# A nanobody against a bacterial DUF1858 protein

A phenylalanine on a surface loop is the landmark of this site on a bacterial DUF1858 domain-containing protein. Beside it run helices bearing both hydrophobic and charged side chains.

Target sequence, possibly one domain of the protein: MSDENNPIDSEMTVLDIISRHRRTEAVFKSYDDQAGECICCHALFEPVRDVAKKYNLDLEKLLAELEAAQ

Starting nanobody (VHH): EVQLVESGGGLVQPGGSLRLSCAASGRSISTSDMAWFRQAPGQEREFVAGISGIFGGTLYADSVRGRFTNSRDNSKNTLYLQMNSLRAEDTAVYYCAARVPREGSRAYSSDAFKYWGQGTLVTVSS

Co-folded model of the target and the binder:
Amino acid sequence: MSDENNPIDSEMTVLDIISRHRRTEAVFKSYDDQAGECICCHALFEPVRDVAKKYNLDLEKLLAELEAAQ
Amino acid sequence: EVQLVESGGGLVQPGGSLRLSCAASGRSISTSDMAWFRQAPGQEREFVAGISGIFGGTLYADSVRGRFTNSRDNSKNTLYLQMNSLRAEDTAVYYCAARVPREGSRAYSSDAFKYWGQGTLVTVSS
Repeated sequence: MSDENNPIDSEMTVLDIISRHRRTEAVFKSYDDQAGECICCHALFEPVRDVAKKYNLDLEKLLAELEAAQ
Repeated sequence: EVQLVESGGGLVQPGGSLRLSCAASGRSISTSDMAWFRQAPGQEREFVAGISGIFGGTLYADSVRGRFTNSRDNSKNTLYLQMNSLRAEDTAVYYCAARVPREGSRAYSSDAFKYWGQGTLVTVSS
């Protein structure tokens, strides 16, 4: 069963998300080409909403993918 | 204000081990996101290992996973990086970094200060 007590919040940093849910690292890596740089290297301490703004990503889509990767 | 001081770097042969320390002063690091980064000559700084302040989980770059262990000793306000099975490509200046939310702010606030240590040199001689 999935863990309904672990929603991913757009205010959480990249580090917070990946450290709790290792599989989410692959989701961030899938966006590196679009970002033009390694997101985990350059935005590790940034909230996900700020990551989406910085790299012009669809925040709702990103959150859904992160939730699915848990 | 927060100060971070790295130590423990040095010259080591391939396959050897070193333990790096990052001593923090000014504020407790027990609730701060912290990470190790490294930079080799002519390269961009790259992520090595991180620890979430709130959730306590650890994260490692694929290149070091299984060889490096990140840990925190809150009683000494110190972050450690145990490096085993060292390779020539691990040669770099290693930096400790911390994300400290502005005083009075929420832990997830975008109003956070980033602090960096001075770096400690690790040389793995092949």

Every structure and binding outcome here is computed; none is measured. Residues are numbered sequentially along each chain, not by an antibody scheme. Each trial mutates the incumbent, the best nanobody so far.

At the outset, the binder's D33, A35, A97 and R99 surround that phenylalanine, F45. The binder's CDR2 lies along the target helix carrying L15, D16, I18 and S19, while its framework F47 meets the target's C41 and L44.

## The helix face and the F45 loop

Trial 1, L59→E + P101→R, is predicted to impair binding. L59 in CDR2 rests against the target's L15 and I18, whereas P101 in CDR3 has no lasting contact. The variant cannot be placed reliably on the target. A carboxylate may suit that hydrophobic patch poorly, but the mutations are not separated here.

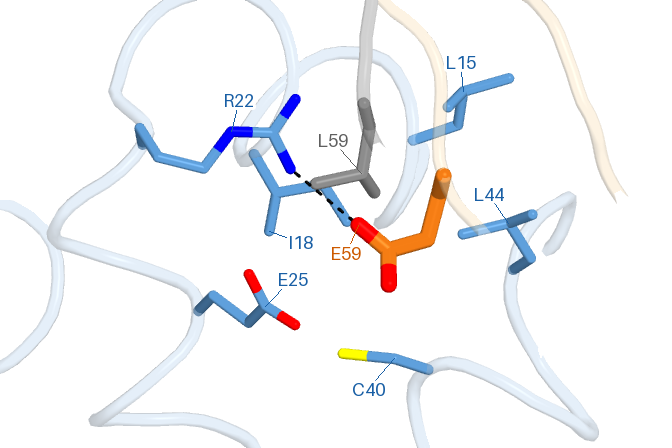
L59→E near the target's L15, I18, R22 and E25, with the old side chain gray, the new one orange and target residues blue. In every panel, a dashed line is a polar contact in that particular model; the discussion ignores those that don't recur across predictions.

In trial 2, K114→V is expected to help. The CDR3 lysine forms a salt bridge with the target's E46; valine gives that up and lies against F45. Covering an aromatic ring is plausibly worth more than an ion pair that competes with water. The incumbent now carries V114.

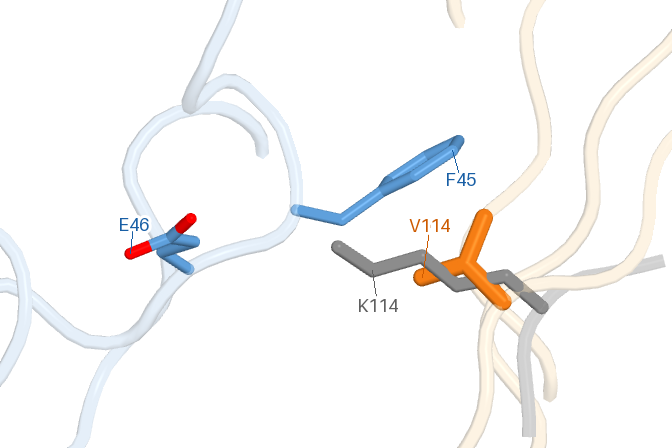
K114→V beside the target's F45 and E46.

The calculation strongly disfavors trial 3, D33→N + L59→E. D33 in CDR1 hydrogen-bonds to the target's T13 and touches L15 and F45, so both mutations alter neighbors of L15. No dependable complex emerges to show which matters more.

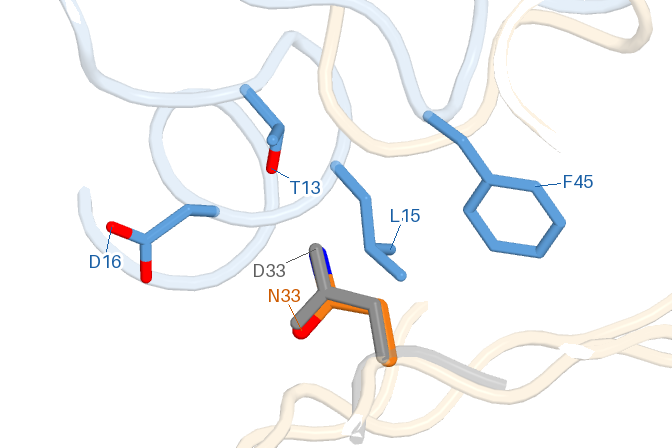
D33→N overlaid on the earlier pose, with the target's T13, L15, D16 and F45.

Trial 4, G57→R + L59→E, is expected to hurt badly. G57 in CDR2 only grazes the target's S19, and arginine adds bulk and charge there while the leucine covering L15 and I18 is removed. The binding mode becomes uncertain, and suspicion falls on the recurring E59.

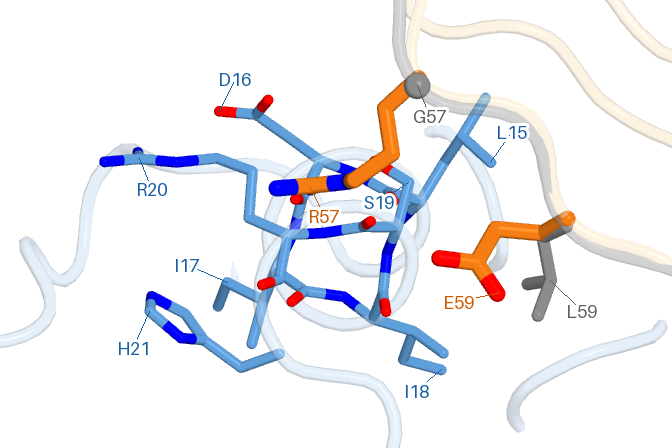
G57→R + L59→E overlaid on the earlier pose, along the target's L15 to H21.

For trial 5, D33→N + V114→Q, the prediction is a large loss of binding. Both positions border the target's F45, and the variant has no trustworthy placement. Glutamine may cover the ring less well than valine, though N33 could also contribute.

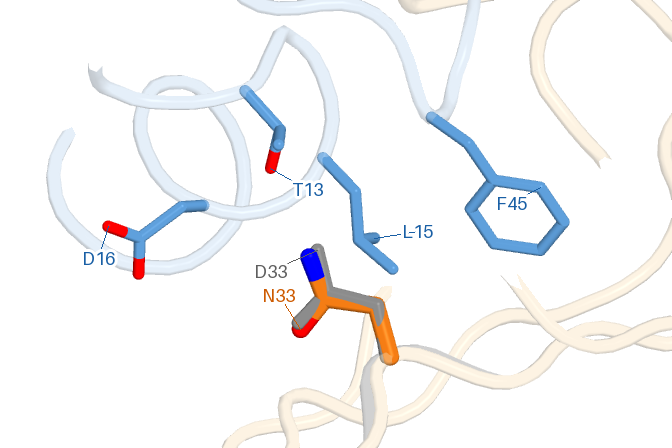
D33→N overlaid on the earlier pose, amid the target's T13, L15, D16 and F45.

Trial 6, A107→P + Y108→T + V114→E, is heavily disfavored by the calculation. In CDR3, A107 has no stable partner, Y108 leans on the target's M12, and V114 meets F45. The mutations restrict the backbone, remove an aromatic ring and put a charge where valine sat. Any of these could explain why no clear complex forms in the model.

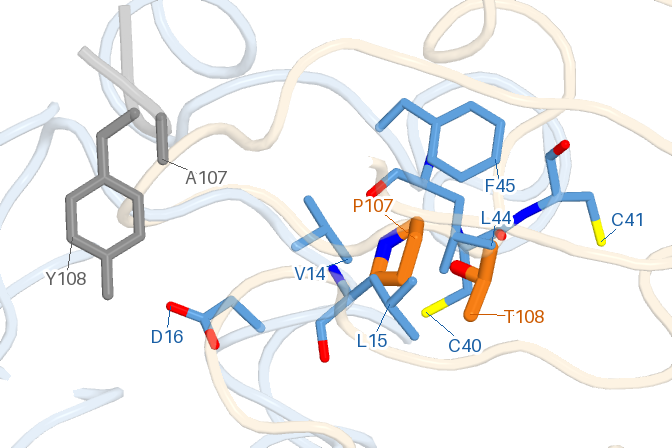
A107→P + Y108→T overlaid on the earlier pose, with the target's L15, D16, C41, L44 and F45.

Trial 7 makes L59→E alone, which is predicted to impair binding severely. With no convincing pose left, the likely cause is the loss of leucine's hydrophobic contact with the target's L15 and I18. In this incumbent, that mutation suffices to account for trials 3 and 4.

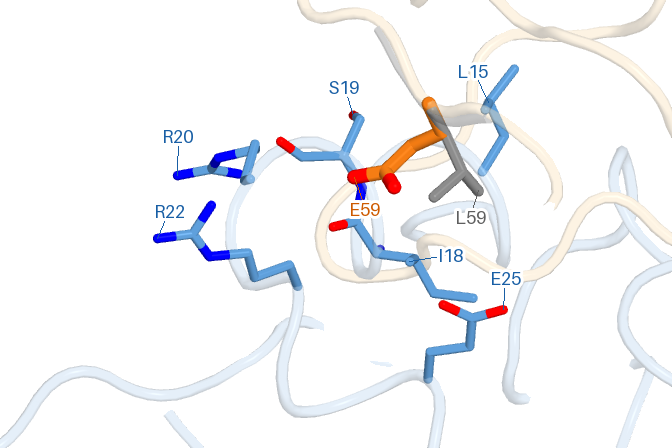
L59→E overlaid on the earlier pose, facing the target's L15, I18, S19, R22 and E25.

## Around T13 and D16

Trial 8, D33→V + Y108→N, is expected to hurt greatly. Valine cannot make aspartate's side-chain hydrogen bond to the target's T13, and asparagine offers M12 much less surface than tyrosine does. Either loss may matter; the structure is too uncertain to say.

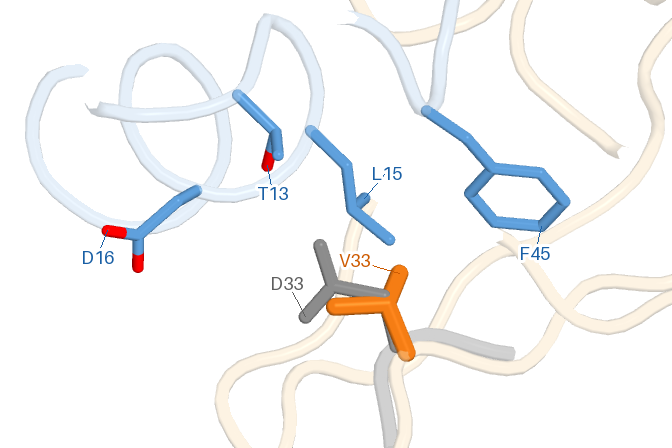
D33→V overlaid on the earlier pose, near the target's T13, L15, D16 and F45.

Trial 9, D33→N + T58→S, leaves predicted binding essentially unchanged. N33 keeps the hydrogen bond to the target's T13 and the contacts with L15 and F45, and adds a hydrogen bond to D16. In CDR2, serine brushes the target's S19 just as threonine does. Position 33 therefore seems not to need a charge, which points toward V114→Q as the problem in trial 5. The incumbent stays.

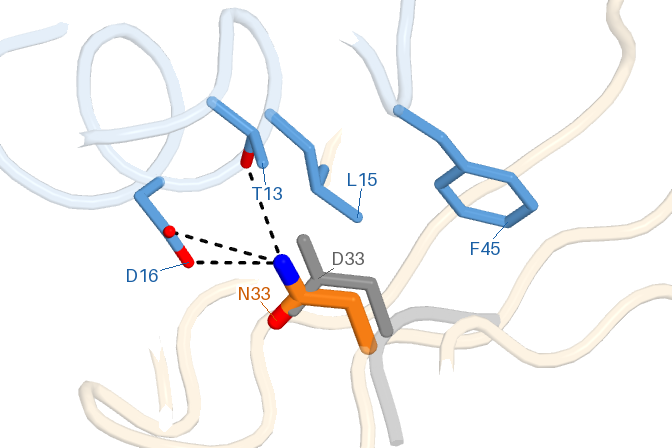
D33→N with the target's T13, L15, D16 and F45.

## CDR2 and the base of CDR3

The calculation comes down hard against trial 10, G50→V + F55→H. In CDR2, G50 sits just within reach of the target's L15, and F55 lies against D16 and R20. No reliable arrangement is found. Valine may crowd a space that glycine leaves open, but histidine's share is unknown.

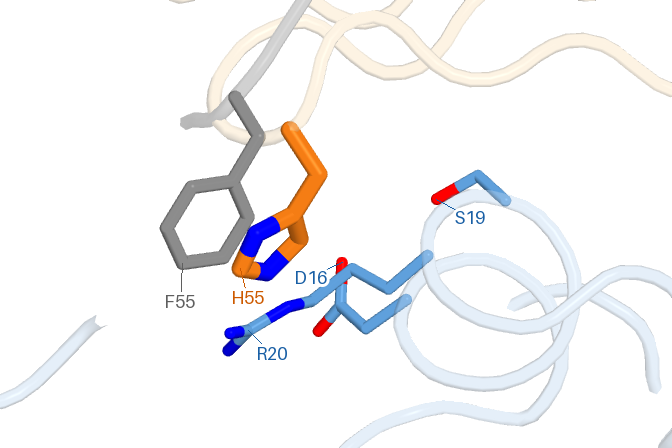
F55→H near the target's D16, S19 and R20.

In trial 11, A97→M is expected to hurt. This alanine at the base of CDR3 directly contacts the target's F45, and with methionine the complex is poorly defined. Both side chains are nonpolar, so limited room is the likelier explanation.

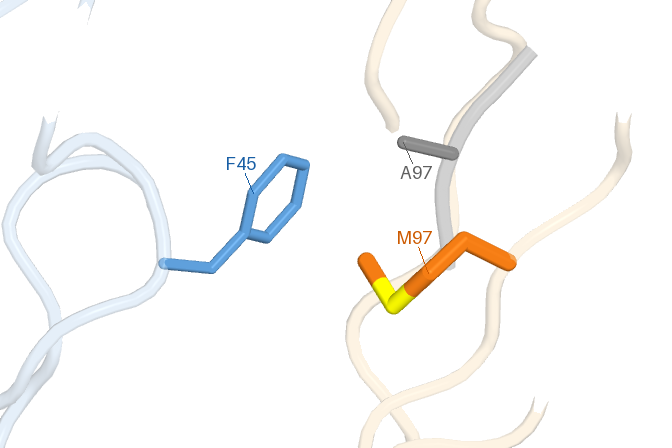
A97→M next to the target's F45.

F55→N, in trial 12, makes no appreciable difference to the prediction. The ring's contacts with the target's D16 and R20 give way to a hydrogen bond with S19, apparently an even trade. An aromatic residue thus looks dispensable here, which casts more suspicion on G50→V in trial 10. The incumbent retains F55.

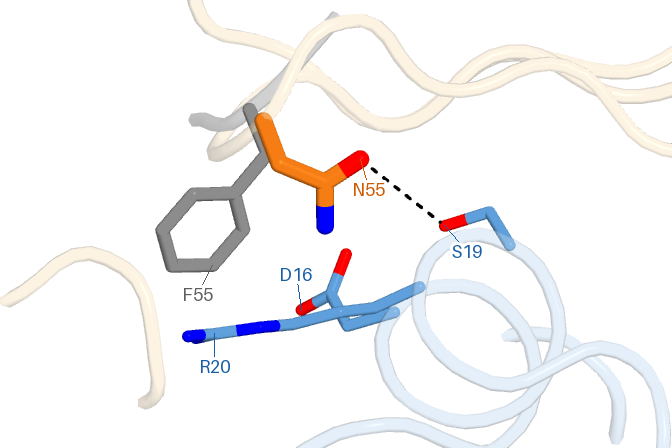
F55→N with the target's D16, S19 and R20.

Trial 13, D33→E + L59→V + A98→I, is predicted to impair binding sharply. It lengthens the binder's link to the target's T13, shortens the side chain over L15 and I18, and enlarges a CDR3 alanine that only skims F45. Without a credible pose, these effects cannot be untangled.

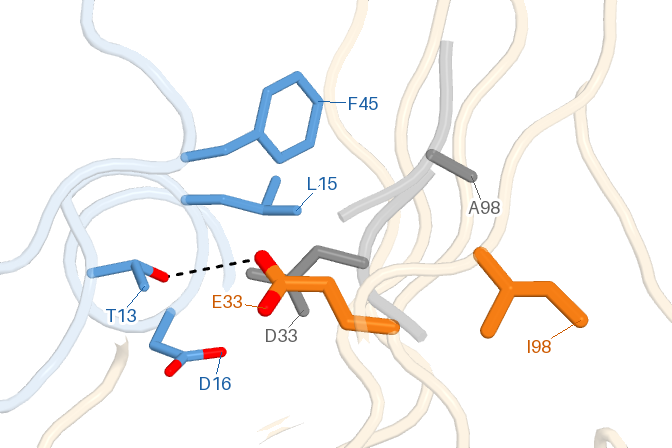
D33→E + A98→I around the target's T13, L15, D16 and F45.

## The charged rim and its neighbors

Trial 14, D33→E + G57→R + S110→R, is favored by the calculation. E33 preserves the hydrogen bond to the target's T13 and the contacts with L15 and F45, and fits more closely against T13, although it lies near the like-charged D16. R57 rests on the target's S19, which glycine hardly reaches. In CDR3, S110 makes only glancing contact with the target's P47, whereas R110 forms a salt bridge with D50 while lying against the positive R49.

Elsewhere, the binder's F37 reaches the target's F45, and its Y108 touches D16 and hydrogen-bonds to R20. The binder's S52 loses its hydrogen bond to D16, and F55 leaves D16 and R20. No single mutation can claim this rearrangement, and all three enter the incumbent.

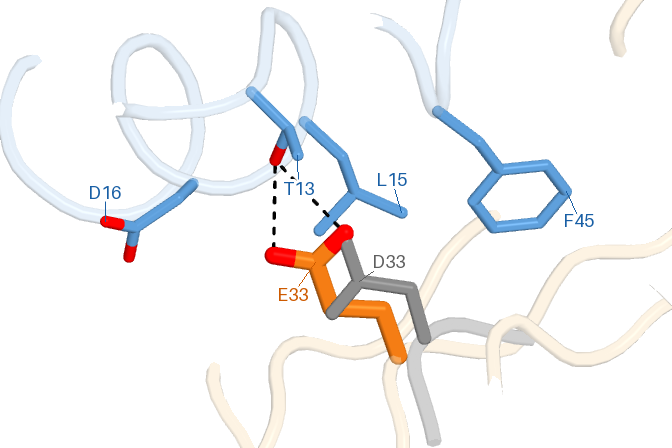
D33→E with the target's T13, L15, D16 and F45.

A large drop in binding is predicted for trial 15, I54→A + V114→Q. I54 in CDR2 has no consistent target contact, while V114 covers the target's F45, and the variant finds no secure placement. This echoes trial 5 and suggests that valine suits the ring better, although glutamine is never tested alone.

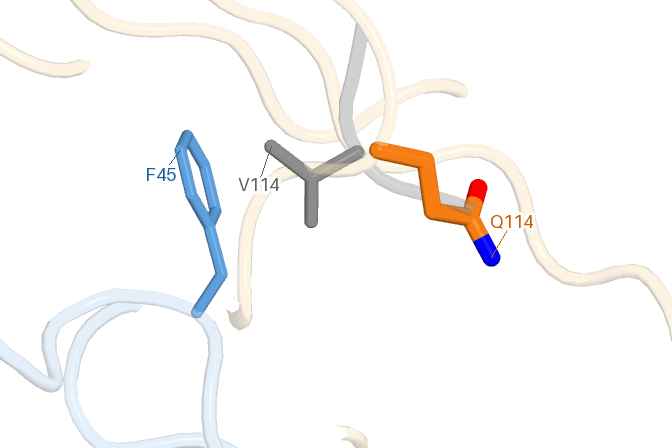
V114→Q overlaid on the earlier pose, beside the target's F45.

Trial 16, L59→E + R110→G, is predicted to improve binding. L59 contacts the target's L15, I18 and S19; E59 leaves L15, keeps I18 and S19, and reaches R22, though it also approaches the acidic E25. G110 has no steady contact, giving up both the salt bridge to the target's D50 and the closeness to R49. The binder's F47 now meets the target's I18 and its R65 forms a salt bridge with E25, while Y108 loses its hydrogen bond to R20.

Why is glutamate accepted here but not in trial 7? Perhaps the altered interface lets its carboxylate lie toward the target's R22 while the binder's F47 helps cover I18. R57 alone does not rescue it in trial 4, and the gain here could come from removing R110. Both mutations are kept.

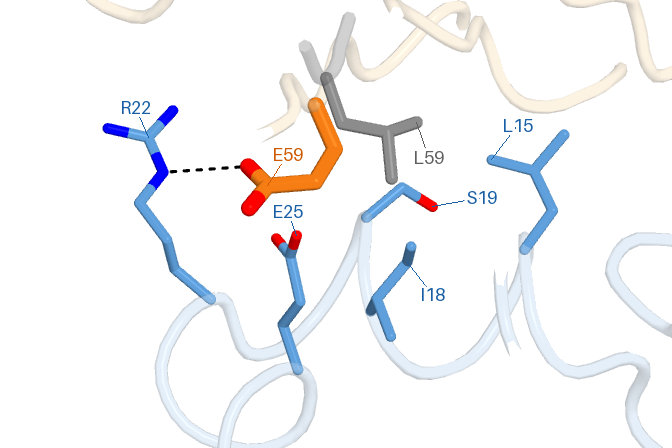
L59→E among the target's L15, I18, S19, R22 and E25.

## What the target asks of a binder

The best design overall is that of trial 16, which differs from the start by D33→E + G57→R + L59→E + S110→G + K114→V. The calculation favors it by a wide margin over the starting nanobody and models its interface with confidence.

Final nanobody: EVQLVESGGGLVQPGGSLRLSCAASGRSISTSEMAWFRQAPGQEREFVAGISGIFGRTEYADSVRGRFTNSRDNSKNTLYLQMNSLRAEDTAVYYCAARVPREGSRAYSGDAFVYWGQGTLVTVSS

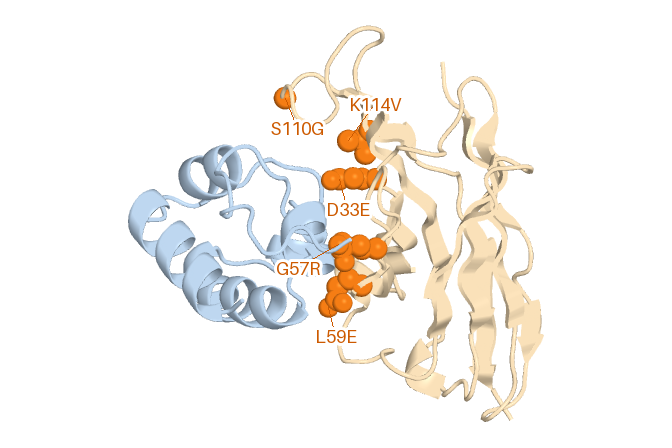
The whole final complex, with the target pale blue, the binder pale orange and side chains that differ from the start as orange spheres.

The predictions favor a close, largely nonpolar enclosure for the target's F45, built from the binder's A35, F37, A97 and V114, with R99 touching the ring and hydrogen-bonding to that residue's backbone. Position 97 does better small, and position 114 does best with valine among the residues tried. The binder's aromatic F37 and F47 also cover the target's C41 and L44. At position 33, aspartate, asparagine and glutamate can all supply the hydrogen bond to the target's T13.

The rim accepts polar and charged partners. In the final model, the binder's R57 pairs with the target's D3, its R65 pairs with E25, and its E44 hydrogen-bonds to H42. Position 55 need not be aromatic, and position 110 need not make contact. Position 59 depends on its surroundings: leucine is the safer predicted choice against the target's L15 and I18, and glutamate appears in a favored design only alongside E33, R57 and G110.

The calculations argue against extra bulk at binder position 97 and, less directly, against bulk at 50 or 98, glutamine or glutamate at 114, and a side chain at 33 that cannot hydrogen-bond.